A tryptophan sits in a loop of CsgE, the curli production assembly/transport component from Alcanivorax, at a site that mixes nonpolar, polar and positively charged side chains. This protein is our target, and the binder is a nanobody.

Target sequence: MWRAPRTALCITALFCLPPPATAQNEMDMGLVVDQTISPVGKRFYQQFSSERHYLFPDTPFTVAIYEQPSARSGSIITIKAFDTPLKRFVLSFAYHWDDDRVQALVRAVEIEVRRLKLNSLLVNNPDLAKDGY

Starting nanobody: QVQLQESGGGLVQAGGSLRLSCAASGTIPYIETMGWYRQAPGKEREFVAAISRSGGANYADSVKGRFTISRDNAKNTVYLQMNSLKPEDTAVYYCAVIVTDPETFESREYWGQGTQVTVSS

Co-folded model of the target and the binder:
């Protein structure tokens, strides 16, 4: 019972599967929409997006990052979901947040996105709030 | 509420040095960023240097290599060492801090009254 030539070529077919990250990126993915303007804003967007992908790779919720430049000390960042502001803060010209701080922001945003979605479902579908629905 | 007190300004000849200090006082839960801005007569206020709580510093291109920013977190004080001063460095220098709430991420900016730096040729 020797089947080495047929089974050996099947190993190369396993490497023809799409990479897990590529397949996961196409399935049920929320986006982080970049509406930043300045180089510091772009750095924040990249870091936020990277940490969100790490923490919540399967999130279905899209968030958008907006930047309003300020003439004083930096920019005002607004993070929105469903056209609703979730977080708003000053991003200074000396932007340097470590990954743990960005992760804390990502977690806070994800909590608020999920609350906003749940509240929308309960208002629009009150039977979902009943026991046994 | 944060109050800022700048010191160290004055008159200096070109090529000389000055060291600015700014102490923050009052109810200060968390100072994220401390920095220096300047405004020459007839010009808009411009960024000079800023330093994050962790020590990451950023400089305007016009001052890189000549100015050094540092901070003492225990004293809530920021310093600007200004070397190789030029007449174009003449301005009112303003201390600024950004206080950020670590839970809500809301931020506030606080500004000092400014200190005059004059560089004569």

All structures and binding effects described here are computed predictions, not measurements. Numbering runs sequentially along each chain, not by an antibody scheme. Each variant edits the current lead, initially the starting nanobody.

The first variant changes glutamate 32 to aspartate and threonine 33 to serine in the CDR1 loop, and serine 52 to alanine in CDR2. Glu32 forms a salt bridge with target Arg101, Thr33 hydrogen-bonds to target Ser92, and Ser52 grazes target Ala94 and His96. Predicted binding is weaker. No reliable pose emerges, so poorer reach by the shorter acid is only a guess.

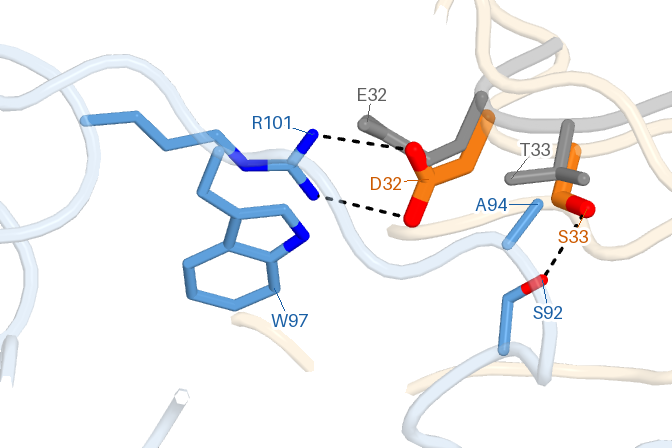
Glutamate 32 to aspartate and threonine 33 to serine, with old side chains gray, new ones orange, and target Ser92 and Arg101 blue. Each close-up shows one of several predicted models, with close polar atoms joined by dashes; only those that persist from model to model count as bonds in the text.

In CDR3, a variant takes threonine 104 to aspartate and phenylalanine 105 to tyrosine. Thr104 brushes target Lys87, while Phe105 rests against target Trp97, Ala104 and Leu105. Computed binding goes down sharply. The geometry is uncertain, but this nonpolar patch may accommodate a hydroxyl poorly.

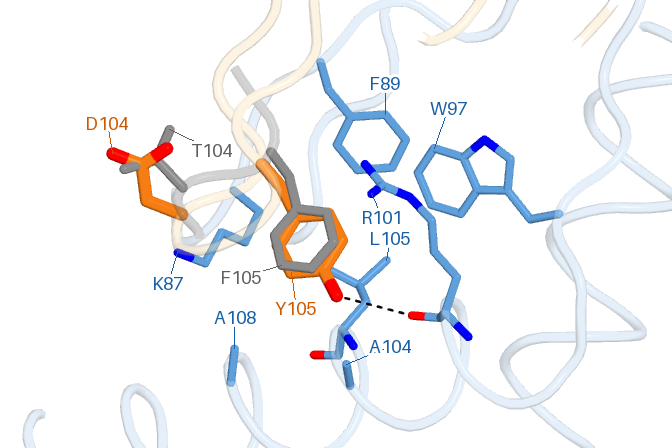
Phenylalanine 105 to tyrosine and threonine 104 to aspartate, with target Lys87, Trp97 and Leu105.

Next come serine 52 to arginine and, in CDR3, glutamate 103 to methionine and glutamate 109 to proline. Ser52 and Glu103 make only glancing contacts, whereas Glu109 hydrogen-bonds to target Ser73. The modelled interaction gets much weaker, with no dependable pose. Proline cannot make glutamate's side-chain bond and may also distort the backbone.

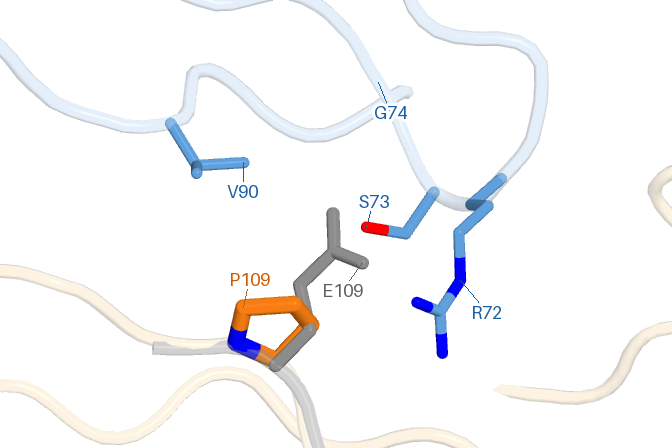
Glutamate 109 to proline, overlaid on the earlier pose, with target Arg72 and Ser73.

Another variant changes isoleucine 51 to valine and glycine 56 to tyrosine in CDR2, and proline 102 to aspartate in CDR3. Ile51 grazes target Ala94, and the others lack steady contacts. Predicted binding is stronger, making this the current lead. Tyr56 lies against target Ala94 and His96, Asp102 pairs with target Arg101, and binder Ser54 gains a hydrogen bond to target His96. Both added surface and complementary charge plausibly help.

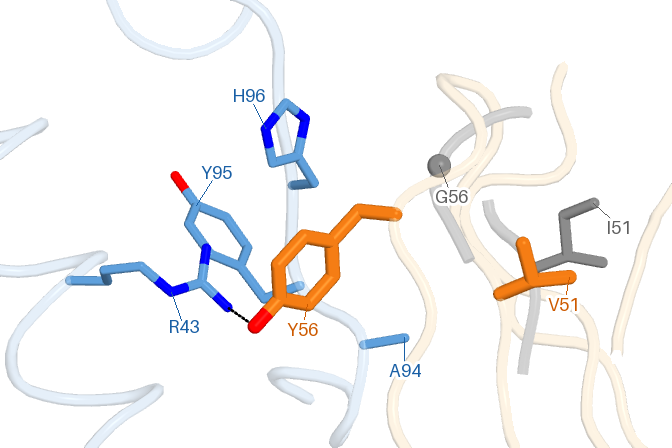
Glycine 56 to tyrosine and isoleucine 51 to valine, with target Ala94 and His96.

Now consider threonine 33 to aspartate, asparagine 58 to arginine in CDR2, and threonine 100 to asparagine in CDR3. The old residues hydrogen-bond to the target at Ser92, the Phe93 backbone and Arg101, respectively. The combination is computed to be strongly unfavorable. Only Asp33 keeps its bond, and although Arg58 leans on target Phe93, binder framework residues Tyr37 and Phe47 lose packing against target Ser73 and Phe93. The interface appears to loosen broadly.

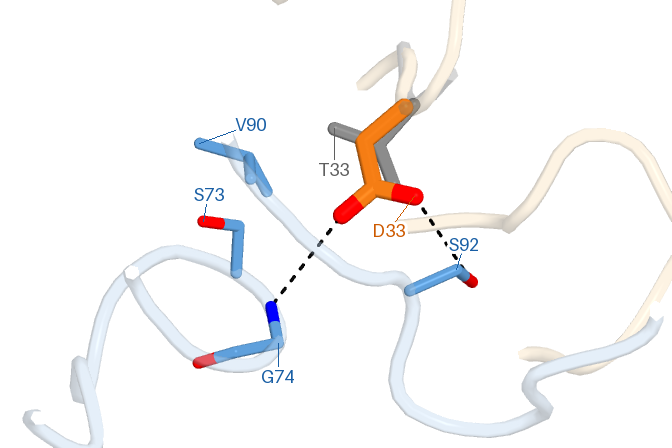
Threonine 33 to aspartate, with the old binder overlaid on the new pose and target Ser73, Val90 and Ser92 shown.

A related variant takes threonine 33 to leucine, serine 52 to threonine and threonine 100 to glutamine. Thr33 bonds to target Ser92, Ser52 skims target Ala94 and His96, and the Thr100 backbone bonds to target Arg101. These edits are predicted to diminish binding greatly. No trustworthy pose results, though leucine's lack of a hydroxyl may matter.

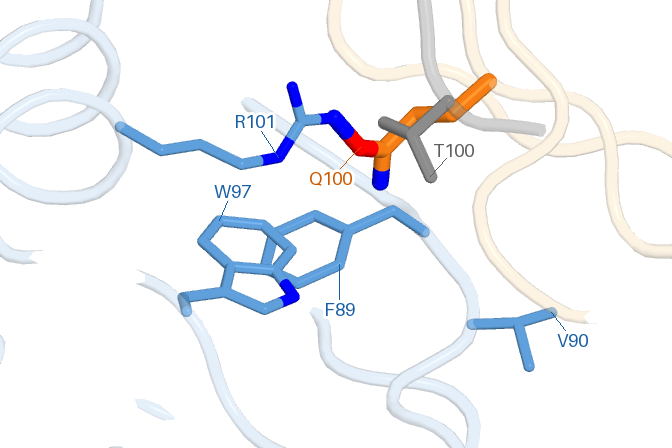
Threonine 100 to glutamine, with target Phe89, Trp97 and Arg101.

Glutamate 32 to aspartate returns, alongside serine 54 to asparagine in CDR2 and serine 107 to alanine in CDR3. Glu32 engages target Trp97 and Arg101, Ser54 bonds to target His96, and Ser107 bonds to the target's Val90 backbone. Predicted binding is far weaker. The pose is unresolved, but disturbing several polar links together could be responsible.

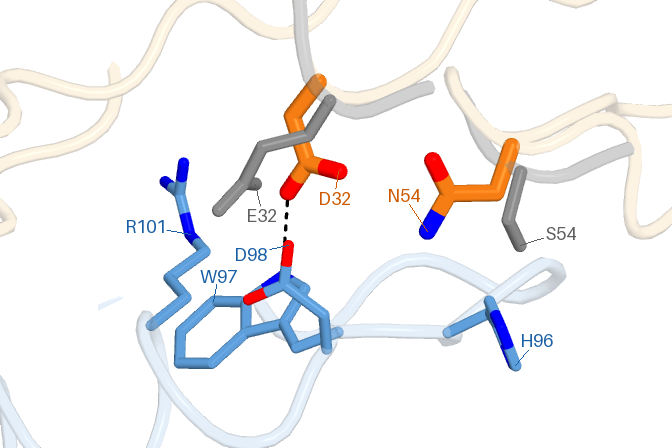
Glutamate 32 to aspartate and serine 54 to asparagine, with target His96, Trp97 and Arg101.

The next variant combines threonine 33 to serine, valine 51 to leucine and phenylalanine 105 to valine. Thr33 meets target Ser92, Val51 brushes target Ala94, and Phe105 covers the patch around target Trp97. Computed binding goes down steeply. Ser33 keeps the hydrogen bond and binder Ser52 settles against target Ala94, but Val105 misses target Ala104 and binder Ser107 loses packing against target Val90. Valine is probably too small to replace the ring.

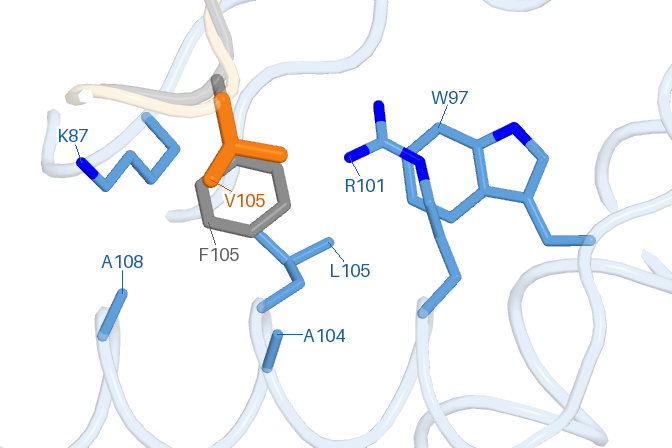
Phenylalanine 105 to valine, with target Trp97, Ala104 and Leu105.

Within CDR3, take isoleucine 98 to leucine and serine 107 to alanine. Ile98 fits against target Ser73, Val90 and Ser92, while Ser107 contacts target Phe89 and bonds to the target's Val90 backbone. The modelled interaction gets much weaker. Both new residues pack against target Val90 alone. The lost fit and hydroxyl seem to outweigh new links from binder Thr100 and Glu109 to target Arg101 and Arg72.

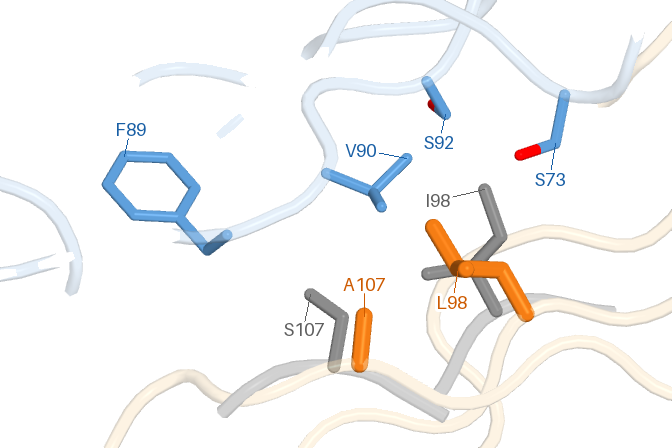
Isoleucine 98 to leucine and serine 107 to alanine, with target Ser73, Phe89, Val90 and Ser92.

Valine 51 to proline, aspartate 102 to isoleucine and phenylalanine 105 to tyrosine come next. Val51 grazes target Ala94, Asp102 pairs with target Arg101, and Phe105 occupies the nonpolar patch. This variant is computed to be highly unfavorable, and its placement is uncertain. Isoleucine cannot form the salt bridge, though either other edit could also contribute.

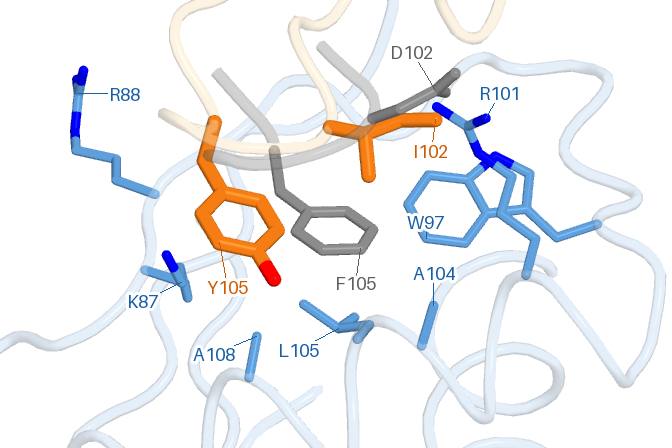
Phenylalanine 105 to tyrosine and aspartate 102 to isoleucine, overlaid on the earlier pose, with target Trp97 and Arg101.

Another variant changes tyrosine 30 to asparagine in CDR1 and threonine 100 to methionine. Both old residues engage target Arg101, Tyr30 by packing and Thr100 through its backbone. The pair is predicted to boost binding and is carried into the current lead. Asn30 has no steady contact, while Met100 nestles against target Phe89 and Trp97. A flexible nonpolar chain likely suits these rings, offsetting contacts lost at binder Glu32, Ser54 and Ser107.

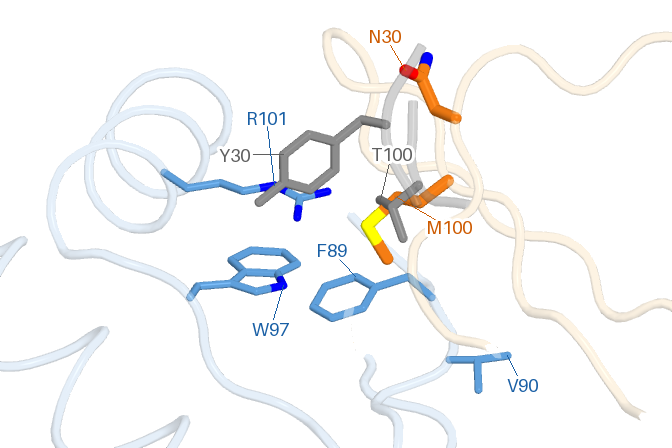
Threonine 100 to methionine and tyrosine 30 to asparagine, with target Phe89, Trp97 and Arg101.

From here, take serine 54 to glycine and methionine 100 to histidine. Ser54 now only skims target His96, and Met100 contacts the aromatic pair just described. Predicted binding is much weaker. Gly54 makes no lasting contact, and His100 hydrogen-bonds to the target's Val90 backbone and Arg101. Polar bonds appear a poor exchange for methionine's packing.

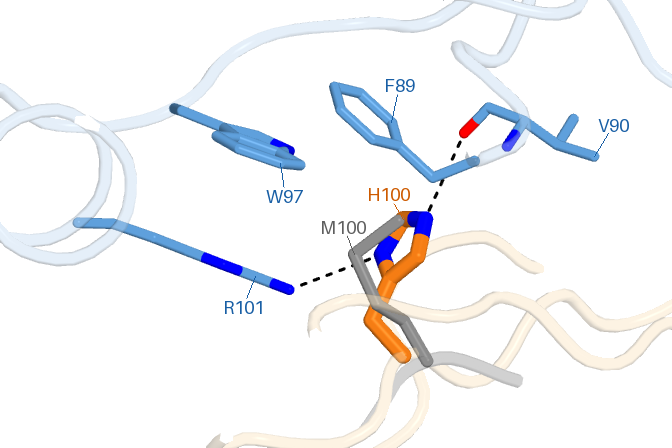
Methionine 100 to histidine, with target Phe89, Val90, Trp97 and Arg101.

Now combine proline 29 to arginine in CDR1, threonine 33 to serine and valine 51 to threonine. Pro29 has no steady partner, Thr33 bonds to and presses against target Ser92, and Val51 brushes target Ala94. Computed binding goes up, and this variant becomes the current lead. Ser33 retains only the hydrogen bond, while Arg29 and Thr51 add no contacts. Binder Ser52 again settles against target Ala94, which may help, but the contacts explain little of the gain.

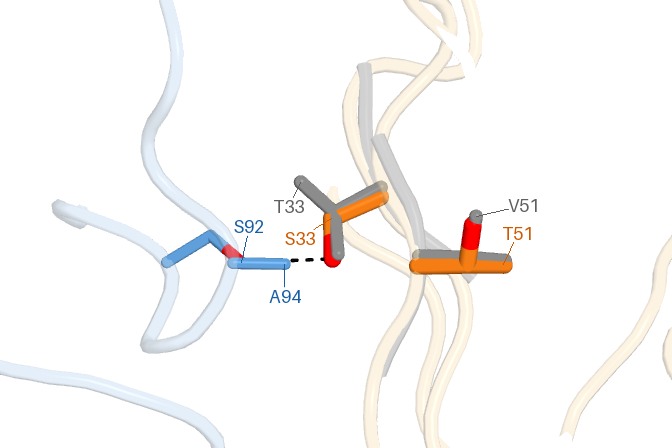
Threonine 33 to serine and valine 51 to threonine, with target Ser92 and Ala94.

The next variant changes serine 33 to threonine and tyrosine 56 to isoleucine. Ser33 bonds to target Ser92, and Tyr56 spans target Ala94 and His96. The modelled interaction gets far weaker. Thr33 regains its packing, but Ile56 reaches only target His96, and binder Asn58 replaces Ser52 against target Ala94. Losing the broad ring is a plausible cause, though the edits are not separated.

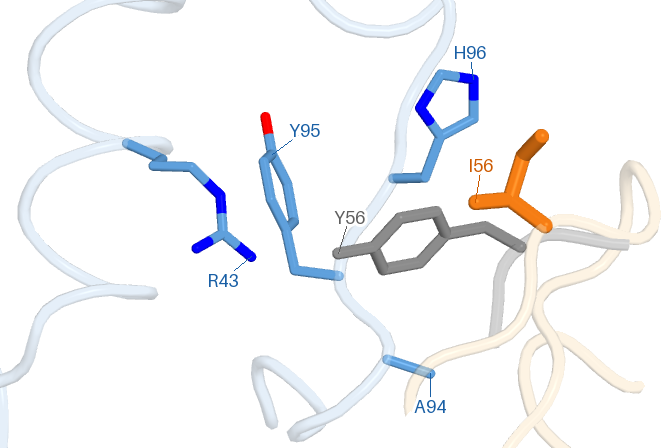
Tyrosine 56 to isoleucine, with target Ala94 and His96.

Tyrosine 56 to isoleucine also appears with serine 54 to threonine and threonine 104 to phenylalanine. Tyr56 covers target Ala94 and His96, Ser54 grazes that histidine, and the Thr104 backbone bonds to target Lys87. Computed binding goes down. Thr54 gains a hydrogen bond to target His96 and Phe104 keeps the backbone bond, yet Ile56 again misses target Ala94, suggesting that the ring's reach matters.

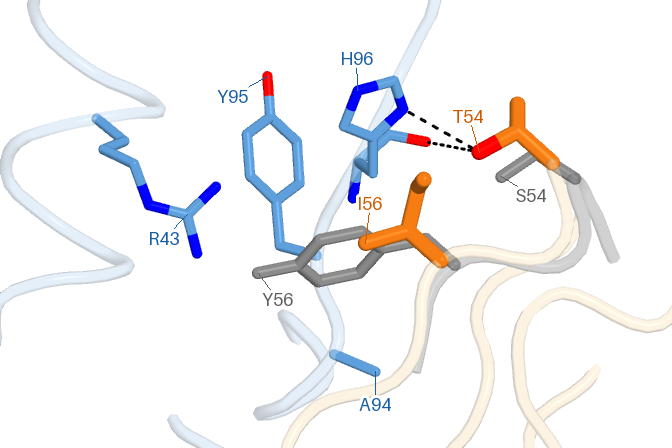
Tyrosine 56 to isoleucine and serine 54 to threonine, with target Ala94, Tyr95 and His96.

The best design overall carries Arg29, Asn30, Ser33, Thr51, Tyr56, Met100 and Asp102. Its predicted binding is far stronger than the starting nanobody's, and its interface is modelled with confidence.

Final sequence: QVQLQESGGGLVQAGGSLRLSCAASGTIRNIESMGWYRQAPGKEREFVAATSRSGYANYADSVKGRFTISRDNAKNTVYLQMNSLKPEDTAVYYCAVIVMDDETFESREYWGQGTQVTVSS

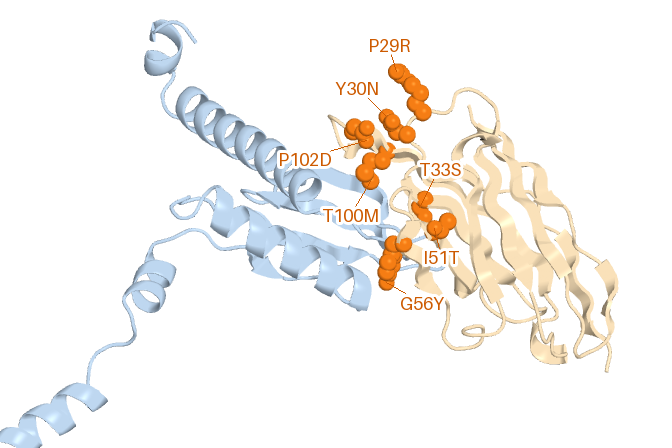
The final complex, with the target pale blue, the binder pale orange and side chains that differ from the start as orange spheres.

For this target, the predictions favor well-fitted packing groups: an aromatic ring at binder position 56 over target Ala94 and His96, isoleucine at 98 against target Ser73, Val90 and Ser92, and methionine at 100 and phenylalanine at 105 around target Trp97. Binder framework aromatics Tyr37, Phe47 and Trp111 together cover target Arg72, Ser73 and Phe93.

They also favor acids facing the target's arginines, with binder Glu32 and Asp102 at Arg101 and binder Glu109 at Arg72. Small hydroxyl side chains at binder positions 33 and 107 bond to target Ser92 and the target's Val90 backbone. The predictions disfavor shortening the acid at 32, replacing the ring at 56, shrinking or hydroxylating the ring at 105, and trading packing at 100 for polar bonds. Because every variant combines edits, each of these preferences remains an inference.